The surface this nanobody covers on its target, a DUF4253 domain-containing protein from Actinomycetes, includes a strand bearing serines and tryptophans, nearby helical residues, and loops with several acidic side chains.

Target: MGWQGPVNHHPPSPLSAMLRSWEDRFGVRVVRVGFDTLDVSVAAPPVTEEHALHVAAEHFAFCPDNVQQGPETLREYAKAIQGGNSWSFWWD

Starting nanobody: QVQLVESGGGLVQPRGSLRLSCAASGFTFSIFAMSWYRQAPGKEREMVSTIRAGRGTTNYSDSVKGRFTISRDNAKNTVYLHMNSLKPEDTAVYYCNAHFPFDGPWGQGTQVTVSS

Computed backbone of the complex, before any changes:
């Protein structure tokens, strides 16, 4: 099944650039691609609150629905991903 | 720890109805969008319907629009799927899940079988 989640928000090439950046910085690897979802493993996650907050802002740009349809603030989102070895994205 | 327990499945005739329930615990239910998924044998799990937190707006896959209704009760930490006009292609194990920004657990699901 092809990945179509970002069609409604961004052209695919900027999203690929973000994934390559995350691979380089955090050891991100794609684990699963669904119709409108993306799951990745994270070998070296952000471990401080401040670093996680910066990464949360990147997640917001990559997949706004993850923040807007979940924890609703970047601070709560950052807590959810701090130190975690997986990230999951859903485009509504 | 997050737990999701699906129930309400069963064997039903075509054009029949079922109501599925998903009891959630271990997280602040009211702030997450919730979705129902289904997985038929040999196929990938697919999202069927979503209900957002807050105003509770809903979305449906084209295959179930007009036949299924998702709802939630935040006081009971429960999401529902009311399925009407069931067809054989709706036969699957149905799961609920929250839209966590991390890989959360899945429940065992509830089997829905629509006889031909």
């Amino acid at each position: 099944m092809g990945w179509q989640g970002p069609v409604n928000h961004h052209p695919p090439s900027p999203l690929s650039a973000m994934l390559r950046s995350w691979e380089d910085r955090f050891g991100v690897r794609v684990v699963r691609v669904g119709f409108d979802t993306l799951d990745v493993s994270v070998a070296a996650p952000p471990v401080t609150e401040e670093h996680a907050l910066h990464v949360a802002a990147e997640h917001f740009a990559f997949c706004p629905d993850n923040v807007q349809q979940g924890p609703e603030t970047l601070r709560e989102y950052a807590k959810a991903i701090q130190g975690g070895n997986s990230w999951s994205f859903w485009w509504d | 720890q997050v737990q999701l327990v699906e129930s309400g499945g069963g064997l039903v005739q075509p054009r029949g109805s079922l109501r599925l329930s998903c009891a959630a615990s271990g997280f602040t239910f009211s702030i997450f969008a919730m979705s129902w998924y289904r997985q038929a044998p040999g196929k990938e799990r697919e999202m069927v319907s979503t209900i957002r937190a807050g105003r509770g707006t809903t979305n449906y896959s084209d295959s179930v629009k007009g036949r299924f209704t998702i709802s939630r009760d935040n006081a009971k930490n429960t999401v529902y799927l009311h399925m009407n006009s069931l067809k054989p292609e709706d036969t699957a194990v149905y799961y609920c899940n929250a839209h966590f920004p991390f890989d959360g657990p899945w429940g065992q699901g509830t089997q829905v079988t629509v006889s031909s």

All structures and binding changes here are computed predictions rather than experimental observations. Numbering runs sequentially along each chain, not by an antibody scheme, and residues belong to the binder unless marked as the target's.

## Mutant 1: H99N/F100Y

In CDR3, H99 rests against target W90, while F100 only grazes target S88. Predicted affinity falls sharply from the starting design, and the mutant has no reliable placement. Losing the histidine ring may matter, but the two effects cannot be separated.

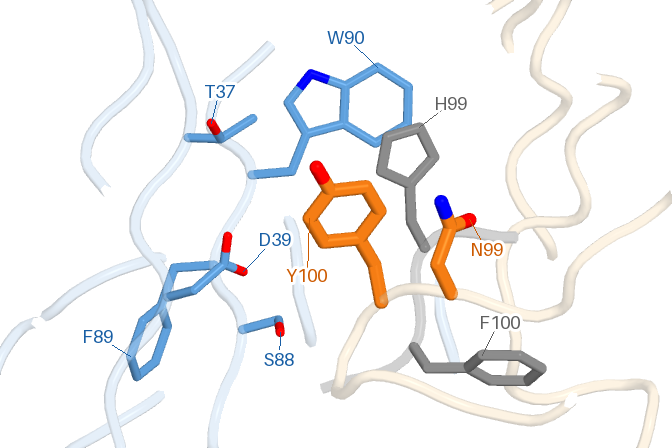
H99N/F100Y near target S88 and W90, with old side chains gray, new ones orange and target residues blue. Only one of the repeated predictions is pictured each time, with dashes for its possible hydrogen bonds; a bond that most other predictions lack is treated as absent in the text.

## Mutant 2: R52G

R52 in CDR2 lies against target Q69 and forms a salt bridge with target D92. With glycine, the modelled interaction gets much weaker. The binding geometry becomes uncertain, plausibly because both side-chain contacts are gone.

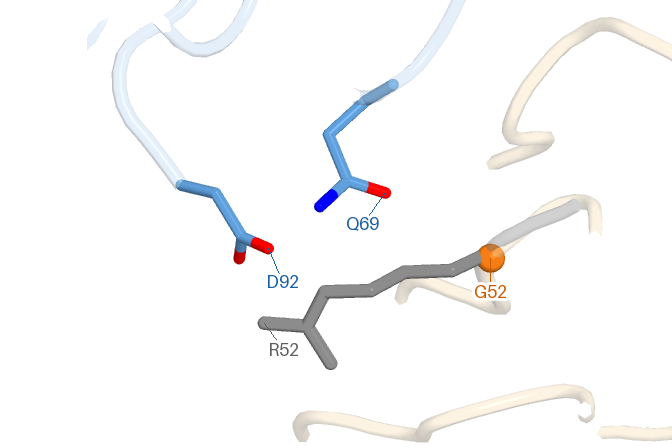
R52G overlaid on the earlier pose, with target Q69 and D92.

## Mutant 3: H99M/F102V

H99 touches target W90, and F102 contacts target A80 and has a backbone hydrogen bond with target S88. Predicted affinity drops steeply. No dependable pose emerges, and removing either ring could be responsible.

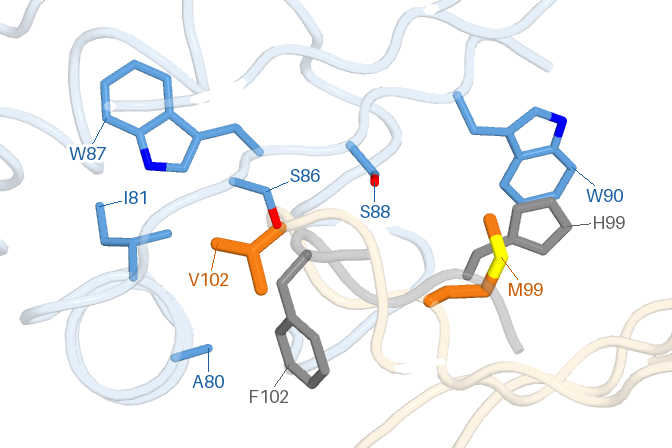
H99M/F102V with target A80, S88 and W90.

## Mutant 4: D103S

D103 in CDR3 makes backbone-mediated hydrogen bonds with target S86 and S88. The modelled interaction weakens, though less drastically than in the preceding mutants. Serine's contacts are unresolved, but a shorter, neutral residue may hold this strand less well.

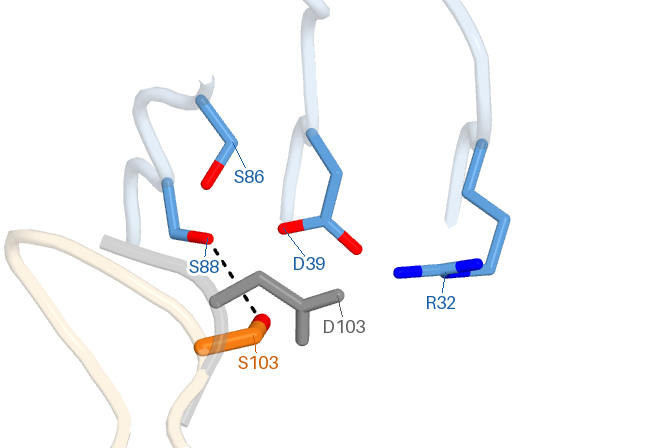
D103S with target R32, D39, S86 and S88.

## Mutant 5: H99M/P101V

H99 meets target W90. P101, also in CDR3, nestles against target Y77, A80 and I81 and pairs its backbone with that of target S88. The result is a large fall in predicted affinity. The complex is poorly defined, and neither substitution can be blamed alone.

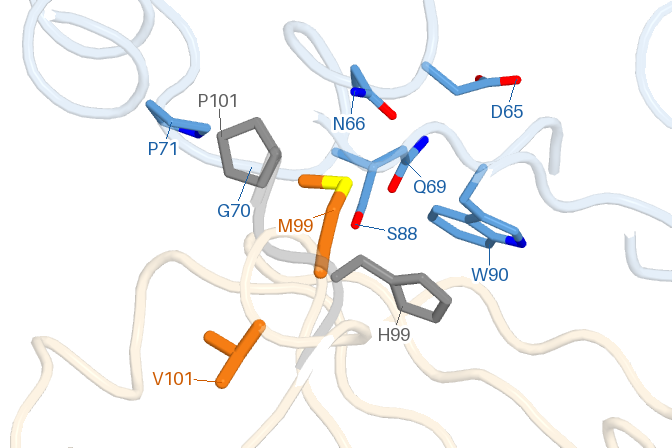
H99M/P101V overlaid on the earlier pose, with target N66, S88 and W90.

## Mutant 6: A33G/P101V

A33 in CDR1 shares a main-chain hydrogen bond with target Q69 and touches target W90, while P101 sits against the target's helical residues. The modelled interaction is far weaker. No clear arrangement results, perhaps because both substitutions add backbone flexibility.

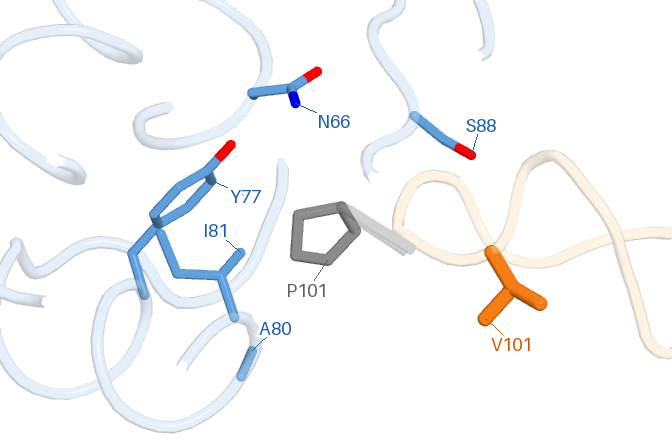
P101V from this pair, overlaid on the earlier pose near target Y77, A80 and I81.

## Mutant 7: F32Y/F102Y

F32 in CDR1 covers target G70 and P71, and F102 contacts target A80 and S88. Predicted affinity rises, so this replaces the start as the best design so far. Both tyrosines keep the old contacts. Preserving the rings probably preserves the fit, but the contacts do not explain the gain or show which hydroxyl matters.

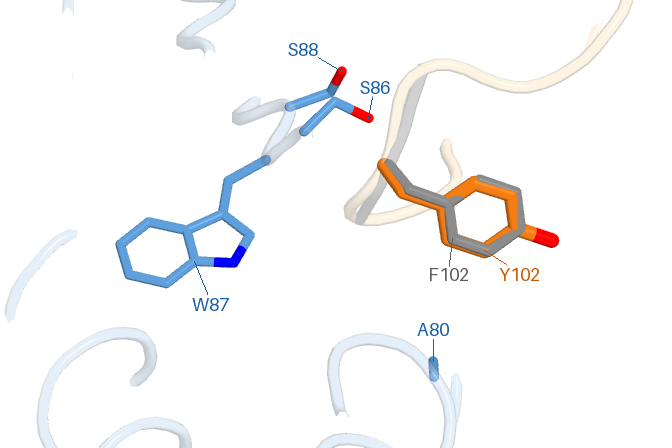
F102Y from this pair, with target A80, S86, W87 and S88.

## Mutant 8: P101V

In the double-tyrosine design, P101 touches target Y77 and I81 and keeps its backbone bond to target S88. Valine alone makes predicted affinity fall sharply. Its position is uncertain, but proline's ring may be what shapes the loop to meet the strand.

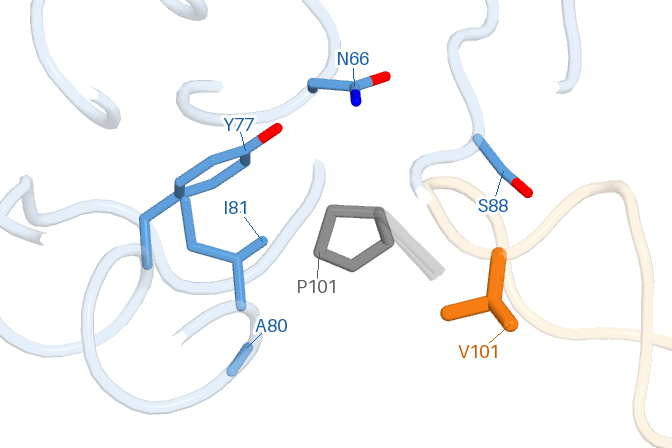
P101V overlaid on the earlier pose, with target Y77, I81 and S88.

## Mutant 9: P101S/Y102F

P101 contacts target Y77 and I81, Y102 contacts target A80, and both bond to target S88. The modelled interaction gets much weaker, with no trustworthy pose. Since phenylalanine made the same contacts in the starting design, serine is the likelier cause.

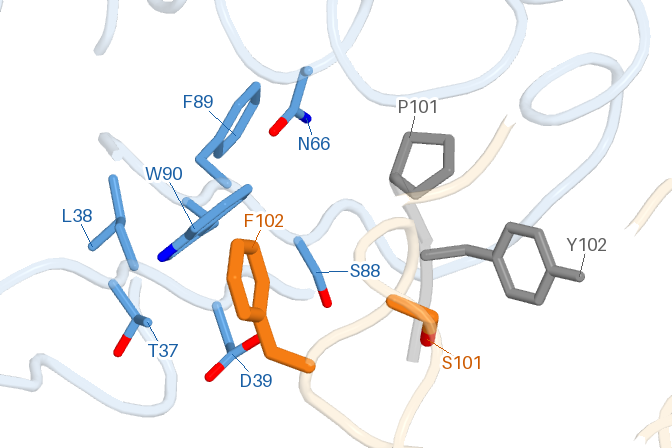
P101S/Y102F overlaid on the earlier pose, with target N66, S88 and W90.

## Mutant 10: R52H/H99W

R52 engages target Q69 and D92, and H99 leans on target W90. Predicted affinity falls a long way, and the binder cannot be placed reliably. Histidine, short and mostly neutral, may lose the salt bridge, while tryptophan may crowd its site.

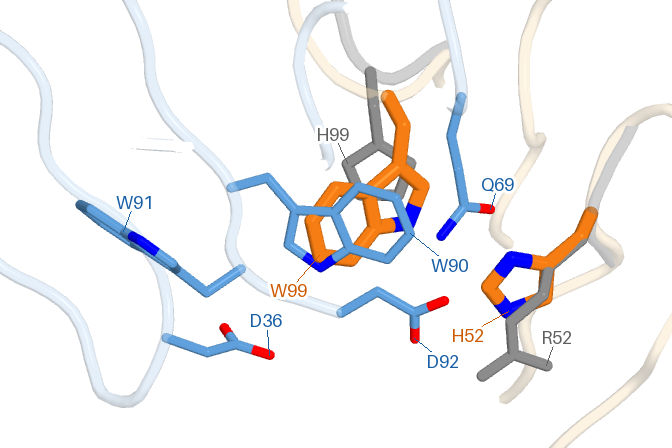
R52H/H99W overlaid on the earlier pose, with target Q69, W90 and D92.

## Mutant 11: Y32D

Y32 lies over target G70 and P71. Aspartate greatly weakens the modelled interaction. New contacts cannot be assigned, but a glycine-proline surface probably suits a broad ring better than a small charged group that is costly to bury.

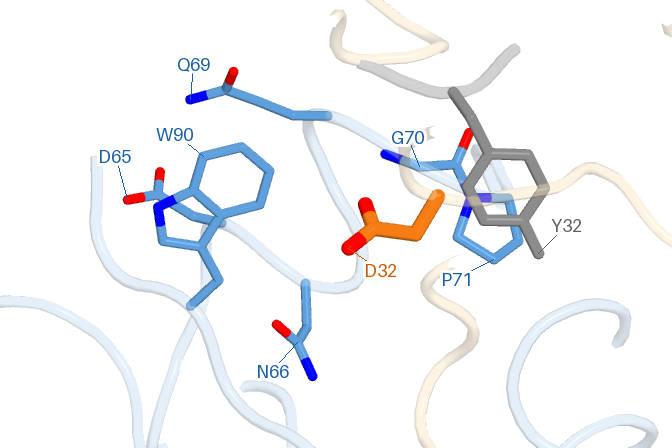
Y32D with target D65, Q69, G70 and P71.

## Mutant 12: P101S

Serine, now on its own, replaces the proline that meets target Y77, I81 and S88. Predicted affinity drops heavily, and the pose is unsettled. Losing proline's rigidity or packing thus seems enough to account for mutant 9.

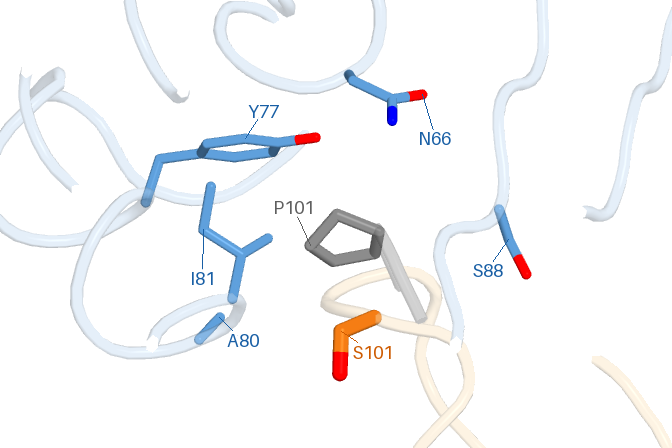
P101S with target Y77, A80, I81 and S88.

## Mutant 13: H99V

This changes only the histidine beside target W90. The modelled interaction becomes far weaker, leaving no well-defined complex. Branched, nonpolar valine likely cannot reproduce the way a flat, polar ring meets the indole.

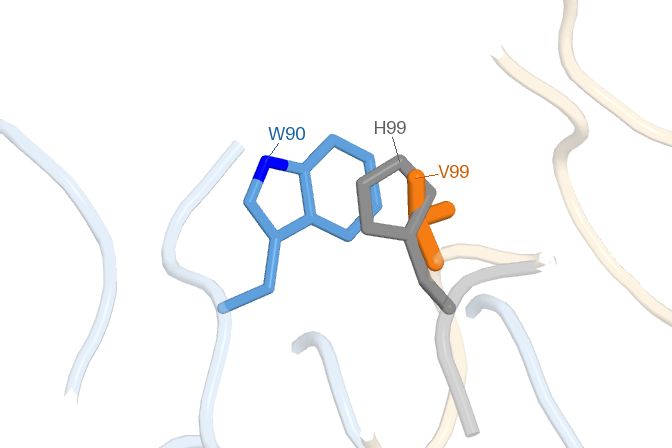
H99V overlaid on the earlier pose, with target W90.

## Mutant 14: A53S

A53 in CDR2 has no consistent contact with the target. Predicted affinity goes up, and A53S joins the two tyrosines in the best design so far. Serine brushes target Q68 and Q69, so a small hydroxyl may suit these polar neighbours, although the contact is light.

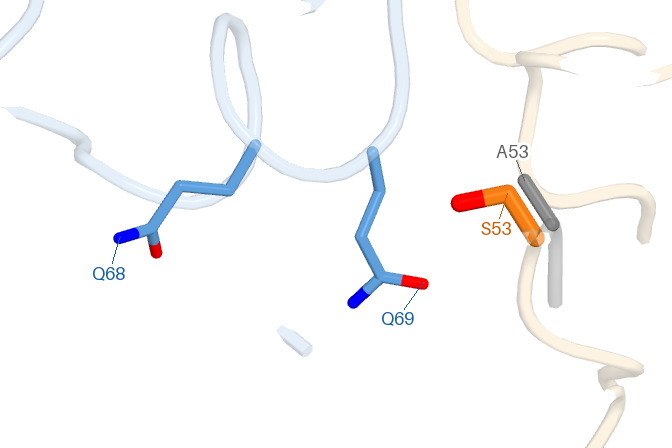
A53S with target Q68 and Q69.

## Mutant 15: P101L

P101 now rests on target Y77, still backbone-bonded to target S88. A steep fall in predicted affinity follows, with no convincing pose. Leucine fares like valine and serine, suggesting that proline's geometry counts for more than hydrophobicity.

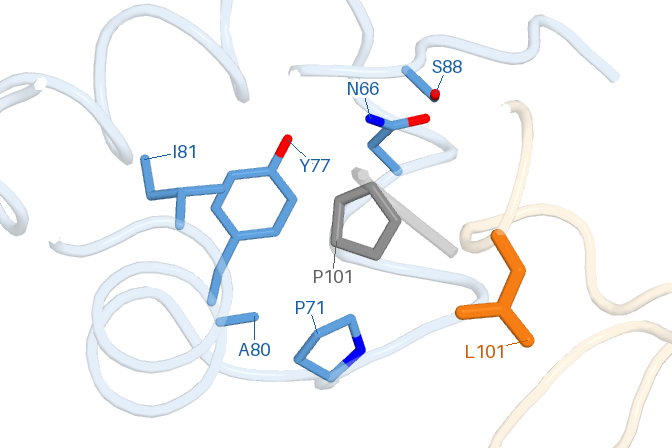
P101L overlaid on the earlier pose, with target Y77, I81 and S88.

## Mutant 16: R52E

R52 lies along target Q69 and pairs with target D92. Reversing its charge makes the modelled interaction much weaker and the placement doubtful. Repulsion may contribute, but glycine's result suggests that losing arginine's contacts is already enough.

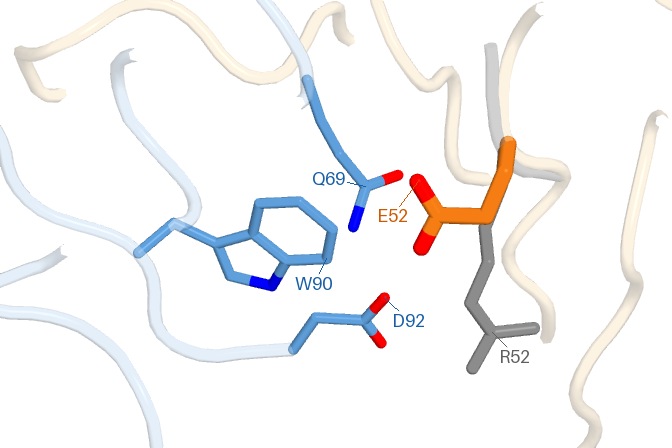
R52E overlaid on the earlier pose, with target Q69, W90 and D92.

## Mutant 17: I31K

I31 in CDR1 touches target G70, P71 and E72. The modelled interaction gets stronger, and I31K is carried forward. K31 contacts target G70 and E72 and adds a main-chain hydrogen bond with that glycine. Elsewhere, framework Y37 gains a hydrogen bond to target D36 and M47 meets target F35 and D36, while A33 loses its backbone bond to target Q69. Positive charge may suit the acidic loop, but the gain could also reflect this wider shift.

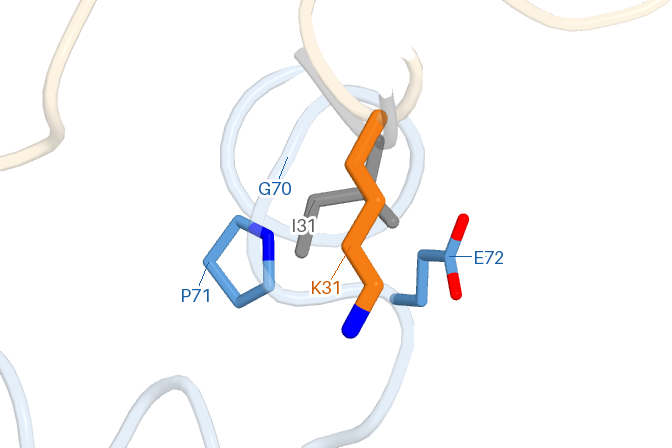
I31K with target G70, P71 and E72.

## Mutant 18: N59D

N59 in CDR2 makes only glancing contact with target D92. Predicted affinity falls, so asparagine stays. D59 has no lasting target contact, possibly because target D92 repels it. The A33 backbone bond returns, but Y37 loses its bond to target D36, and packing is lost between K31 and target G70 and between M47 and target F35.

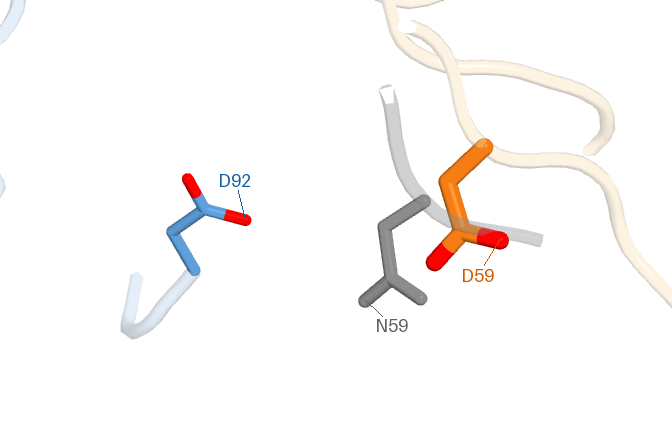
N59D with target D92.

## What this target wants from a binder

The overall best is mutant 17, which carries I31K/F32Y/A53S/F102Y. Its predicted affinity is far above the start's, and its interface is modelled with moderate confidence.

Final nanobody: QVQLVESGGGLVQPRGSLRLSCAASGFTFSKYAMSWYRQAPGKEREMVSTIRSGRGTTNYSDSVKGRFTISRDNAKNTVYLHMNSLKPEDTAVYYCNAHFPYDGPWGQGTQVTVSS

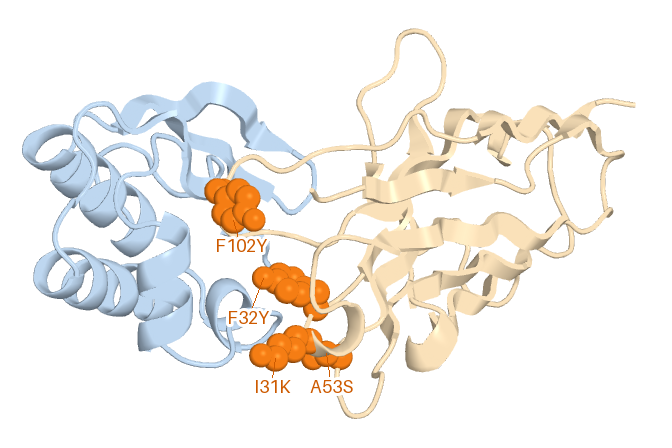
The final complex, with the target pale blue, the binder pale orange and side chains that differ from the start as orange spheres.

The predictions favor keeping three anchors. R52 supplies a long, positive side chain that, in the final model, forms salt bridges with target D65 and D92. H99 offers a polar ring that both touches and hydrogen-bonds to target W90. P101 fits against target Y77 and, with Y102 and D103, ties CDR3 to the strand at target S86 and S88.

Around that core, they favor an aromatic ring at 32 over target G70, with the tyrosines at 32 and 102 supported only as a pair. They also favor lysine at 31 near target E72, and serine at 53, which ends up hydrogen-bonded to target Q69. They argue against replacing the anchors, shortening D103 to serine, or putting negative charge at binder positions 32, 52 or 59.